Researcher: The target is a protein kinase from Actinomycetes, possibly just one domain of it: MNSWVHPISPAVQWQAEDPEWIALGFEIVRGRHADLTAGSDDLPTVVEVLNRIGGLPLPEVAVDWHETRWDRYTDRPELLRGDALLYTDIHWSNIIIGERTWAVDWAWPTRGAAVIDPALLVIQLIAAGHSPEQAEEWASGCPAWKDADSEVIDAFAAANAFMYRTLADRRPDEPWLSAMATATRTWAHHRAVPGDEAR

The starting binder is a nanobody: EVQLVESGGGLVQPGGSLRLSCTASGMISNMNIMGWYRQAPGNQRELAATILSEVVKNYADSVKGRFTISRDKNTVYLQMNSLKPEDTAVYYCHLSEFMPGGWDYHYWGQGTQVTVSS

Where does it sit?

Modeller: Its three CDR loops cover helical stretches of the target around Trp92, Ala127 and Trp176, along with neighbouring loops. Residues are numbered sequentially along each chain, not by an antibody scheme. All the structures and binding effects here come from computation rather than measurement.

Researcher: Does the mutation S96A, in CDR3, help or hurt?

Modeller: It is predicted to hurt. The binder's Ser96 hydrogen-bonds to the target's Trp176. Alanine lacks the hydroxyl and only grazes Pro175 and Trp176, so the lost bond is the likely cost.

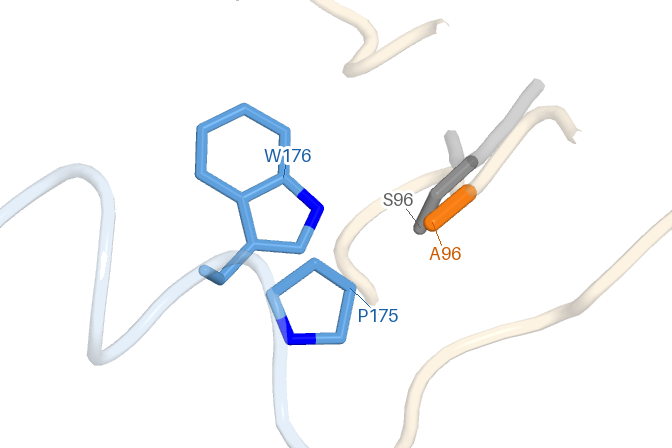
S96A beside target Pro175 and Trp176, with the old side chain gray, the new one orange and target residues blue. These views use one predicted model apiece and draw its polar contacts as dashes; a bond that most other predictions lack is treated as absent in the text.

Researcher: Assuming the CDR2 variant K57T were built, would it beat the starting design?

Modeller: Probably not; it is predicted to fall far short, with no reliable placement on the target. Lys57 hardly reaches the target's Thr182, so its contacts don't explain this.

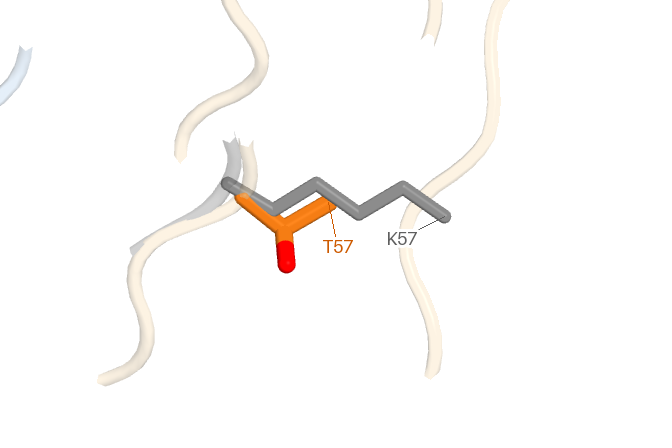
K57T laid onto the earlier design's pose, with no target residue near enough to draw.

Researcher: Suppose someone swapped in I33F/V55Q. Would that be an upgrade?

Modeller: No, a large predicted downgrade, and the binding position becomes uncertain. Originally Ile33, in CDR1, rests on the target's Pro175 and Trp176, and Val55, in CDR2, on Gly129. Both replacements are bigger and may crowd the surface, but this trial can't separate them.

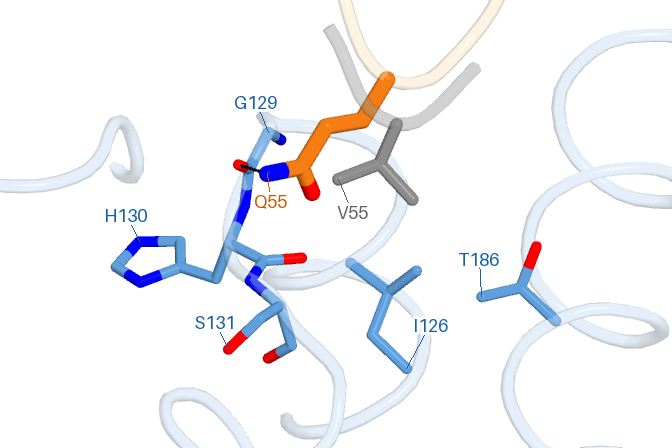
V55Q with target Ile126, Gly129, His130, Ser131 and Thr186.

Researcher: Will the target be bound less tightly after I33F/F98S?

Modeller: Yes, less tightly in the model. Phe33 keeps the isoleucine's partners and adds Ala179. In CDR3, though, Phe98 lay against the target's His91 and Trp176, whereas serine merely brushes Trp92 and Trp176. Binder Asn30 gains a contact with Asp35, but CDR2 loosens: Leu52 leaves Trp176, Val56 leaves Ala183, and Asn58 loses its hydrogen bond to Thr182. Either mutation could be responsible.

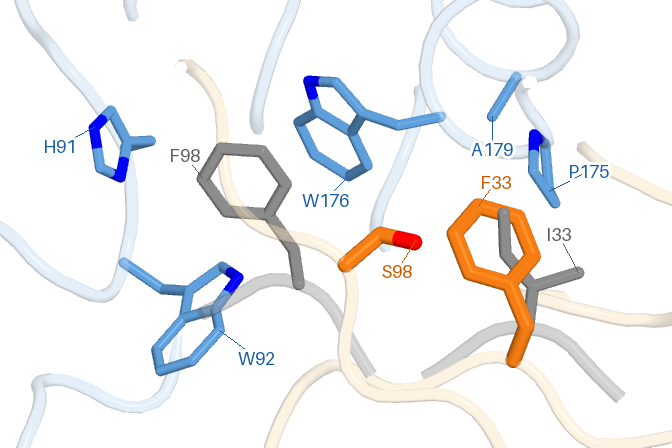
I33F/F98S with target His91, Trp92, Pro175, Trp176 and Ala179.

Researcher: Does L52Y help or hurt?

Modeller: It hurts badly in the prediction, which finds no convincing way to dock it. Leu52, in CDR2, nestles against the target's Ala127 and Trp176. A long, rigid tyrosine may not fit that space.

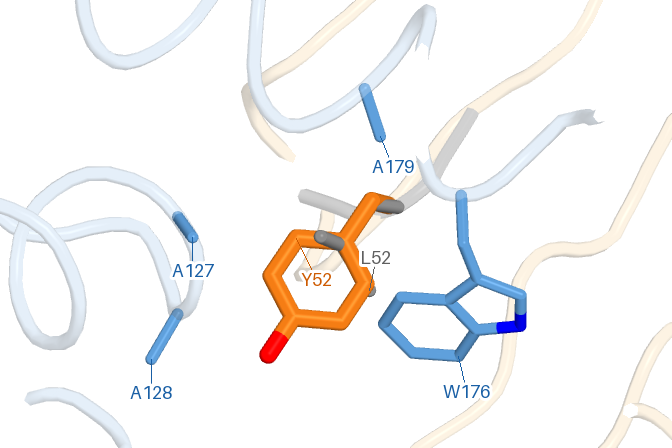
L52Y laid onto the earlier pose, with target Ala127, Ala128, Trp176 and Ala179.

Researcher: Would an S29Y variant, changed in CDR1, beat the starting design?

Modeller: Probably not; they are predicted to be about even. Ser29 touches the target's Trp92, while tyrosine lies on His33 instead. Binder Ser53 and His106 also lose their packing on Ala128 and Pro175, so gains and losses may cancel.

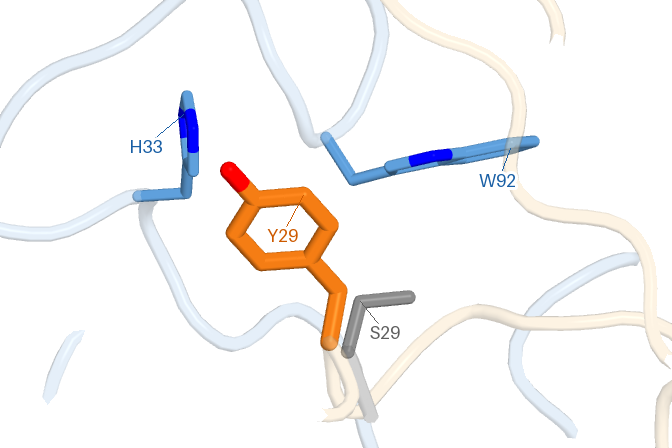
S29Y with target His33 and Trp92.

Researcher: Would swapping in D104F be an upgrade for binding?

Modeller: Yes, a predicted upgrade, and it becomes the best design so far. Asp104, in CDR3, touches the target's Trp176 but holds a negative charge close to the equally negative Glu174. Phenylalanine is neutral and packs against both. Relief of that repulsion is a plausible reason.

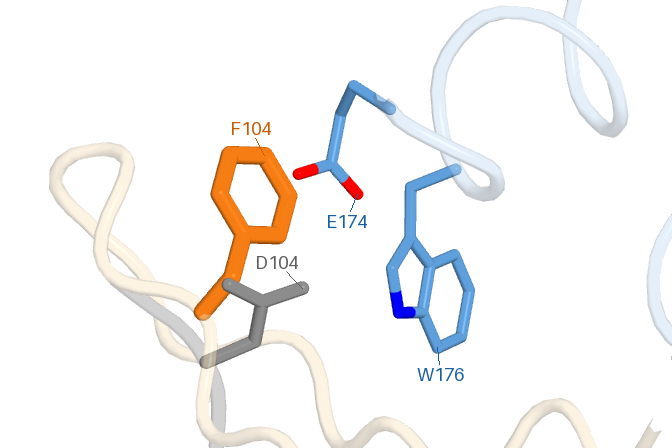
D104F with target Glu174 and Trp176.

Researcher: With D104F carried forward, will L52R loosen binding?

Modeller: Yes, the prediction is far worse and gives no trustworthy pose. Arginine would bring a long, charged side chain to where leucine meets the target's nonpolar Ala127 and Trp176. Together with the tyrosine result, that suggests a snug, greasy spot.

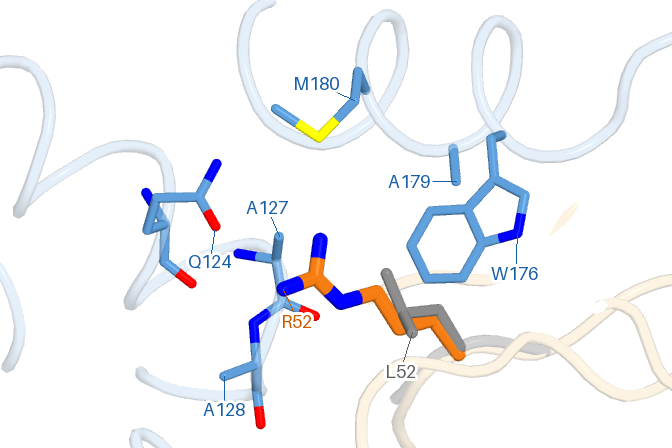
L52R laid onto the earlier pose, with target Gln124, Ala127, Trp176 and Met180 among the residues drawn.

Researcher: Does N30Y/I33M, both in CDR1, help or hurt?

Modeller: It is expected to hurt. Tyr30 reaches the target's Asp35, where asparagine had no steady partner, and Met33 covers Pro175 and Trp176 as isoleucine did. However, binder His106 comes off Pro175. Flexible methionine may support that patch less well, though neither mutation is tested alone.

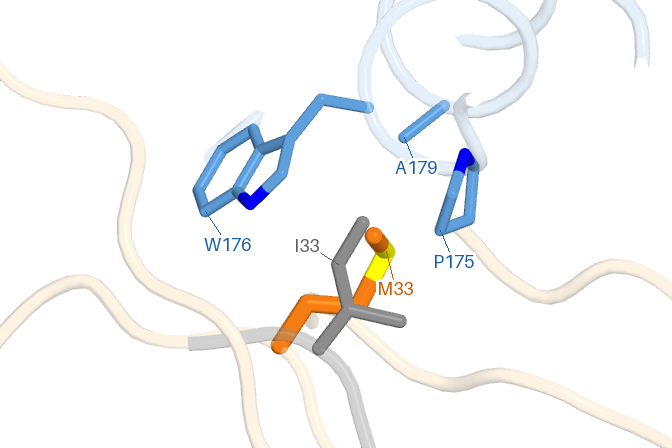
I33M with target Pro175, Trp176 and Ala179.

Researcher: Assuming S29R were built, would it beat the best design so far?

Modeller: Probably not; they come out even in the model. Arginine gives up serine's contact with the target's Trp92 and only skims His33. Binder Leu52 gains Ala179 while Pro100 loses Ser93. Position 29 seems tolerant, with little to gain.

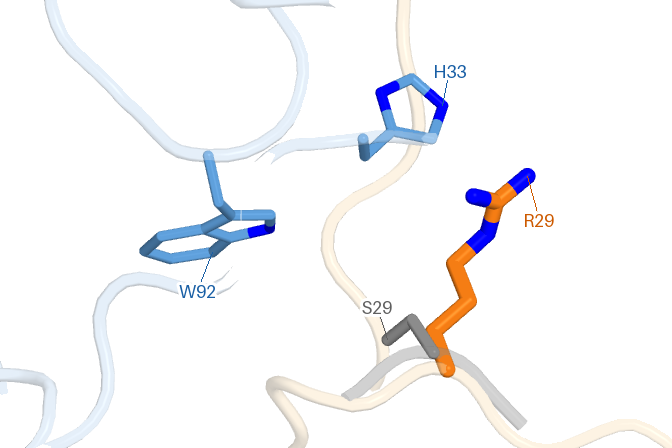
S29R with target His33 and Trp92.

Researcher: Suppose someone put F98Y/P100R into CDR3. Is that an upgrade?

Modeller: Yes, a predicted upgrade, and both join D104F in the best design so far. Tyr98 sits on the target's His91 and Trp176 just as phenylalanine did. Pro100 rested on Ser93, whereas arginine reaches Asp105, packing against it and forming a salt bridge. That pairing of opposite charges is an appealing explanation, but the mutations arrive together.

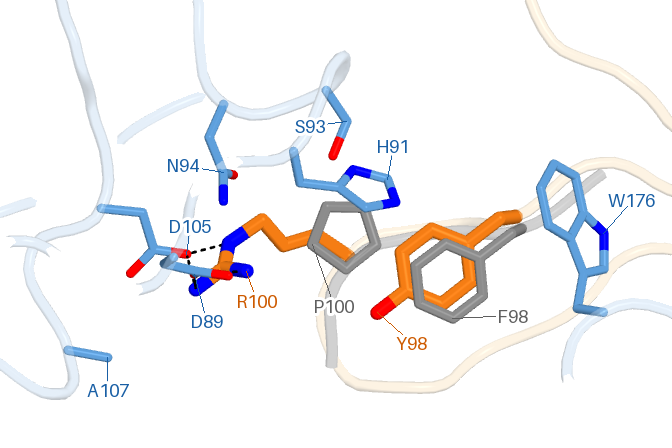
F98Y/P100R with target residues including His91, Ser93, Asp105 and Trp176.

Researcher: Will the target be bound less tightly after N32I/Y98F?

Modeller: No, about equally tightly by prediction, so the best design so far stands. Binder residue 32, in CDR1, only grazes Trp176 as either asparagine or isoleucine, and either ring at 98 covers His91 and Trp176. Unless the mutations offset each other, the tyrosine hydroxyl matters little, which points to Arg100 for the previous gain.

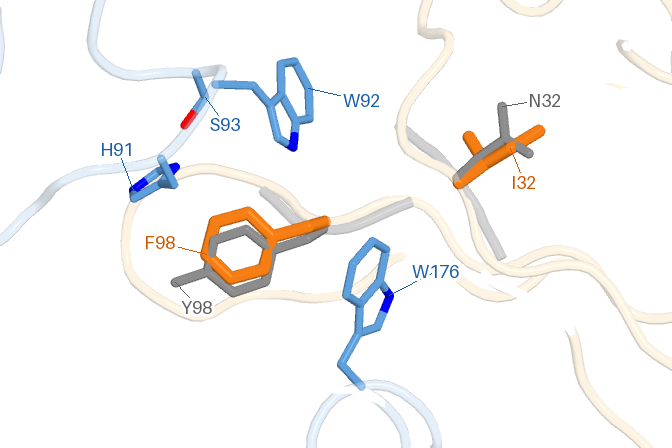
N32I/Y98F with target His91, Trp92, Ser93 and Trp176.

Researcher: Does S53N/H94Y help or hurt?

Modeller: It is predicted to hurt greatly, leaving the complex without a dependable pose. Ser53, in CDR2, hydrogen-bonds to the target's backbone at Ala127 and Gly129 and lies against Ala128. His94, at the base of CDR3, scarcely meets Pro175. Asparagine may be too long for those close bonds, although Tyr94 could also be at fault.

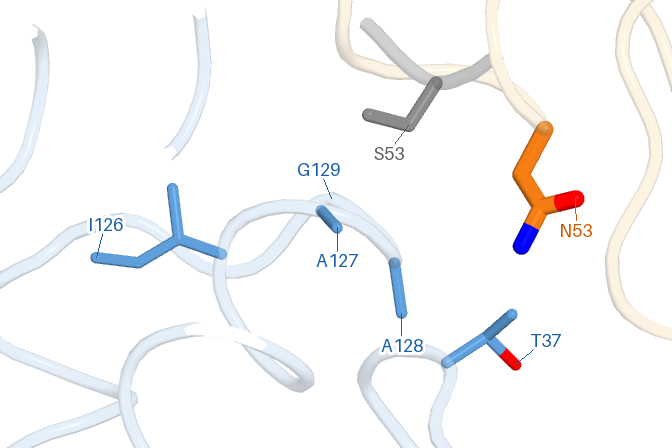
S53N laid onto the earlier pose, with target Thr37 and Ile126 through Gly129.

Researcher: Would an S29E/V55L variant beat the best design so far?

Modeller: Probably not; it is expected to fall short. Glu29 keeps the contact with the target's Trp92 and adds a hydrogen bond to His33. Leu55 trades valine's close fit on Gly129 for glancing contacts there and at His130, Ser131 and Thr182. Nearby, binder Ser53 loses its packing on Ala128 and its bond to Gly129.

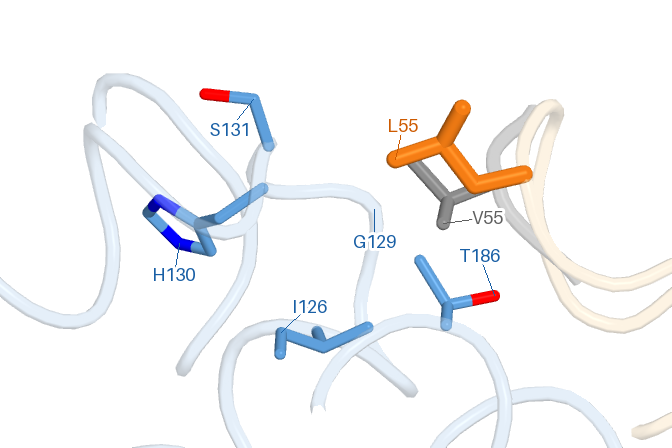
V55L, from S29E/V55L, with target Ile126, Gly129, His130, Ser131 and Thr186.

Researcher: Would V55L on its own be an upgrade?

Modeller: No, a predicted downgrade. Leucine makes the same loose contacts and Ser53 suffers the same losses, although binder Tyr98 gains Trp92. So V55L is enough to do harm, probably by nudging CDR2 away from the target's backbone.

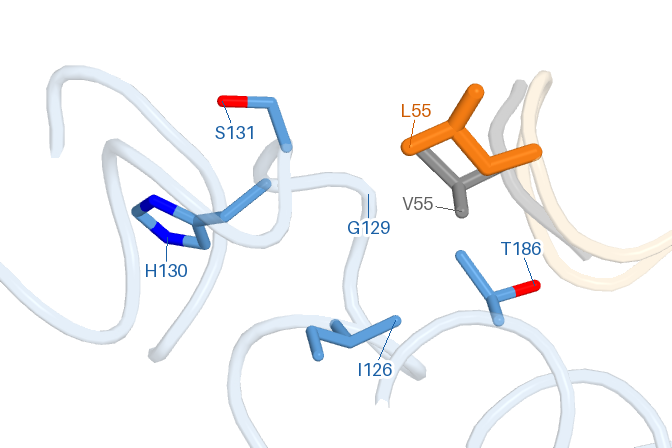
V55L alone, with target Ile126, Gly129, His130, Ser131 and Thr186.

Researcher: Will the target be bound less tightly after V55I/S96L?

Modeller: Yes, far less tightly in the model. Ile55 still sits on the target's Gly129, yet Ser53 again loses its bond there. Leu96 exchanges serine's hydrogen bond to Trp176 for packing on Pro175. Binder Tyr98 leaves Trp176 and gains Trp92, and Phe104 leaves Glu174. Both CDR2 and CDR3 look disturbed, so both mutations may contribute.

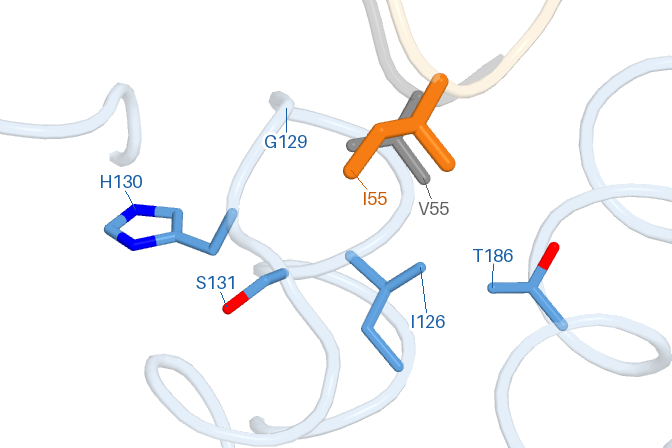
V55I with target Ile126, Gly129, His130, Ser131 and Thr186.

Researcher: Does N32Y/F104S help or hurt?

Modeller: It is predicted to help, and both mutations are kept. Tyr32, like asparagine, only brushes the target's Trp176. Ser104 gives up phenylalanine's packing on Glu174 and Trp176 but hydrogen-bonds to Glu174. A neutral donor suits a carboxylate, and the earlier gain here may have owed more to removing aspartate than to adding a ring. Tyr32 could still share the credit.

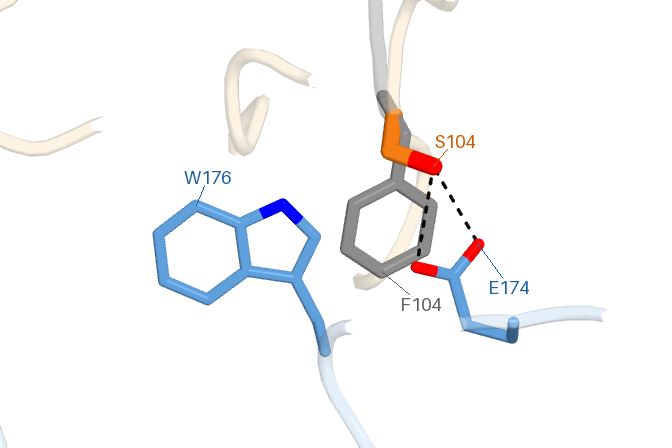
F104S with target Glu174 and Trp176.

Researcher: Which design comes out best overall?

Modeller: That one, which carries N32Y/F98Y/P100R/D104S relative to the start. It is predicted to bind far better than the starting nanobody, and its modelled interface is confident.

Its sequence is: EVQLVESGGGLVQPGGSLRLSCTASGMISNMYIMGWYRQAPGNQRELAATILSEVVKNYADSVKGRFTISRDKNTVYLQMNSLKPEDTAVYYCHLSEYMRGGWSYHYWGQGTQVTVSS

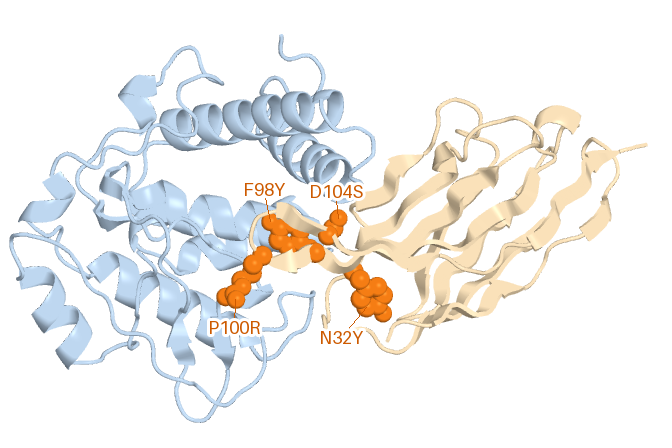
The whole final complex, with the target pale blue, the binder pale orange and side chains that differ from the start as orange spheres.

Researcher: What does this target want from a binder?

Modeller: The predictions favor a close fit around the target's Trp176: binder Ile33 and Leu52 for nonpolar packing, an aromatic ring at 98, and Ser96 for its hydrogen bond. Along the target's Ala127 to Gly129, they favor compact side chains, with Ser53 bonding to the backbone and Val55 beside it. Binder Met31, Val56, Asn58 and His106 also make contacts, but no trial varies them.

The predicted gains come with complementing the target's acidic residues, using arginine at 100 for Asp105 and a neutral side chain at 104, such as a hydrogen-bonding serine, for Glu174. Each gain at 100 or with Ser104 includes a second mutation, so that credit is inferred. Binder positions 29 and 32 appear more forgiving.

The predictions argue against a negative charge at 104, bulky or charged replacements at 52, larger side chains at 55, and losing the hydroxyl at 96. They also favor keeping Lys57, even though it hardly touches the target.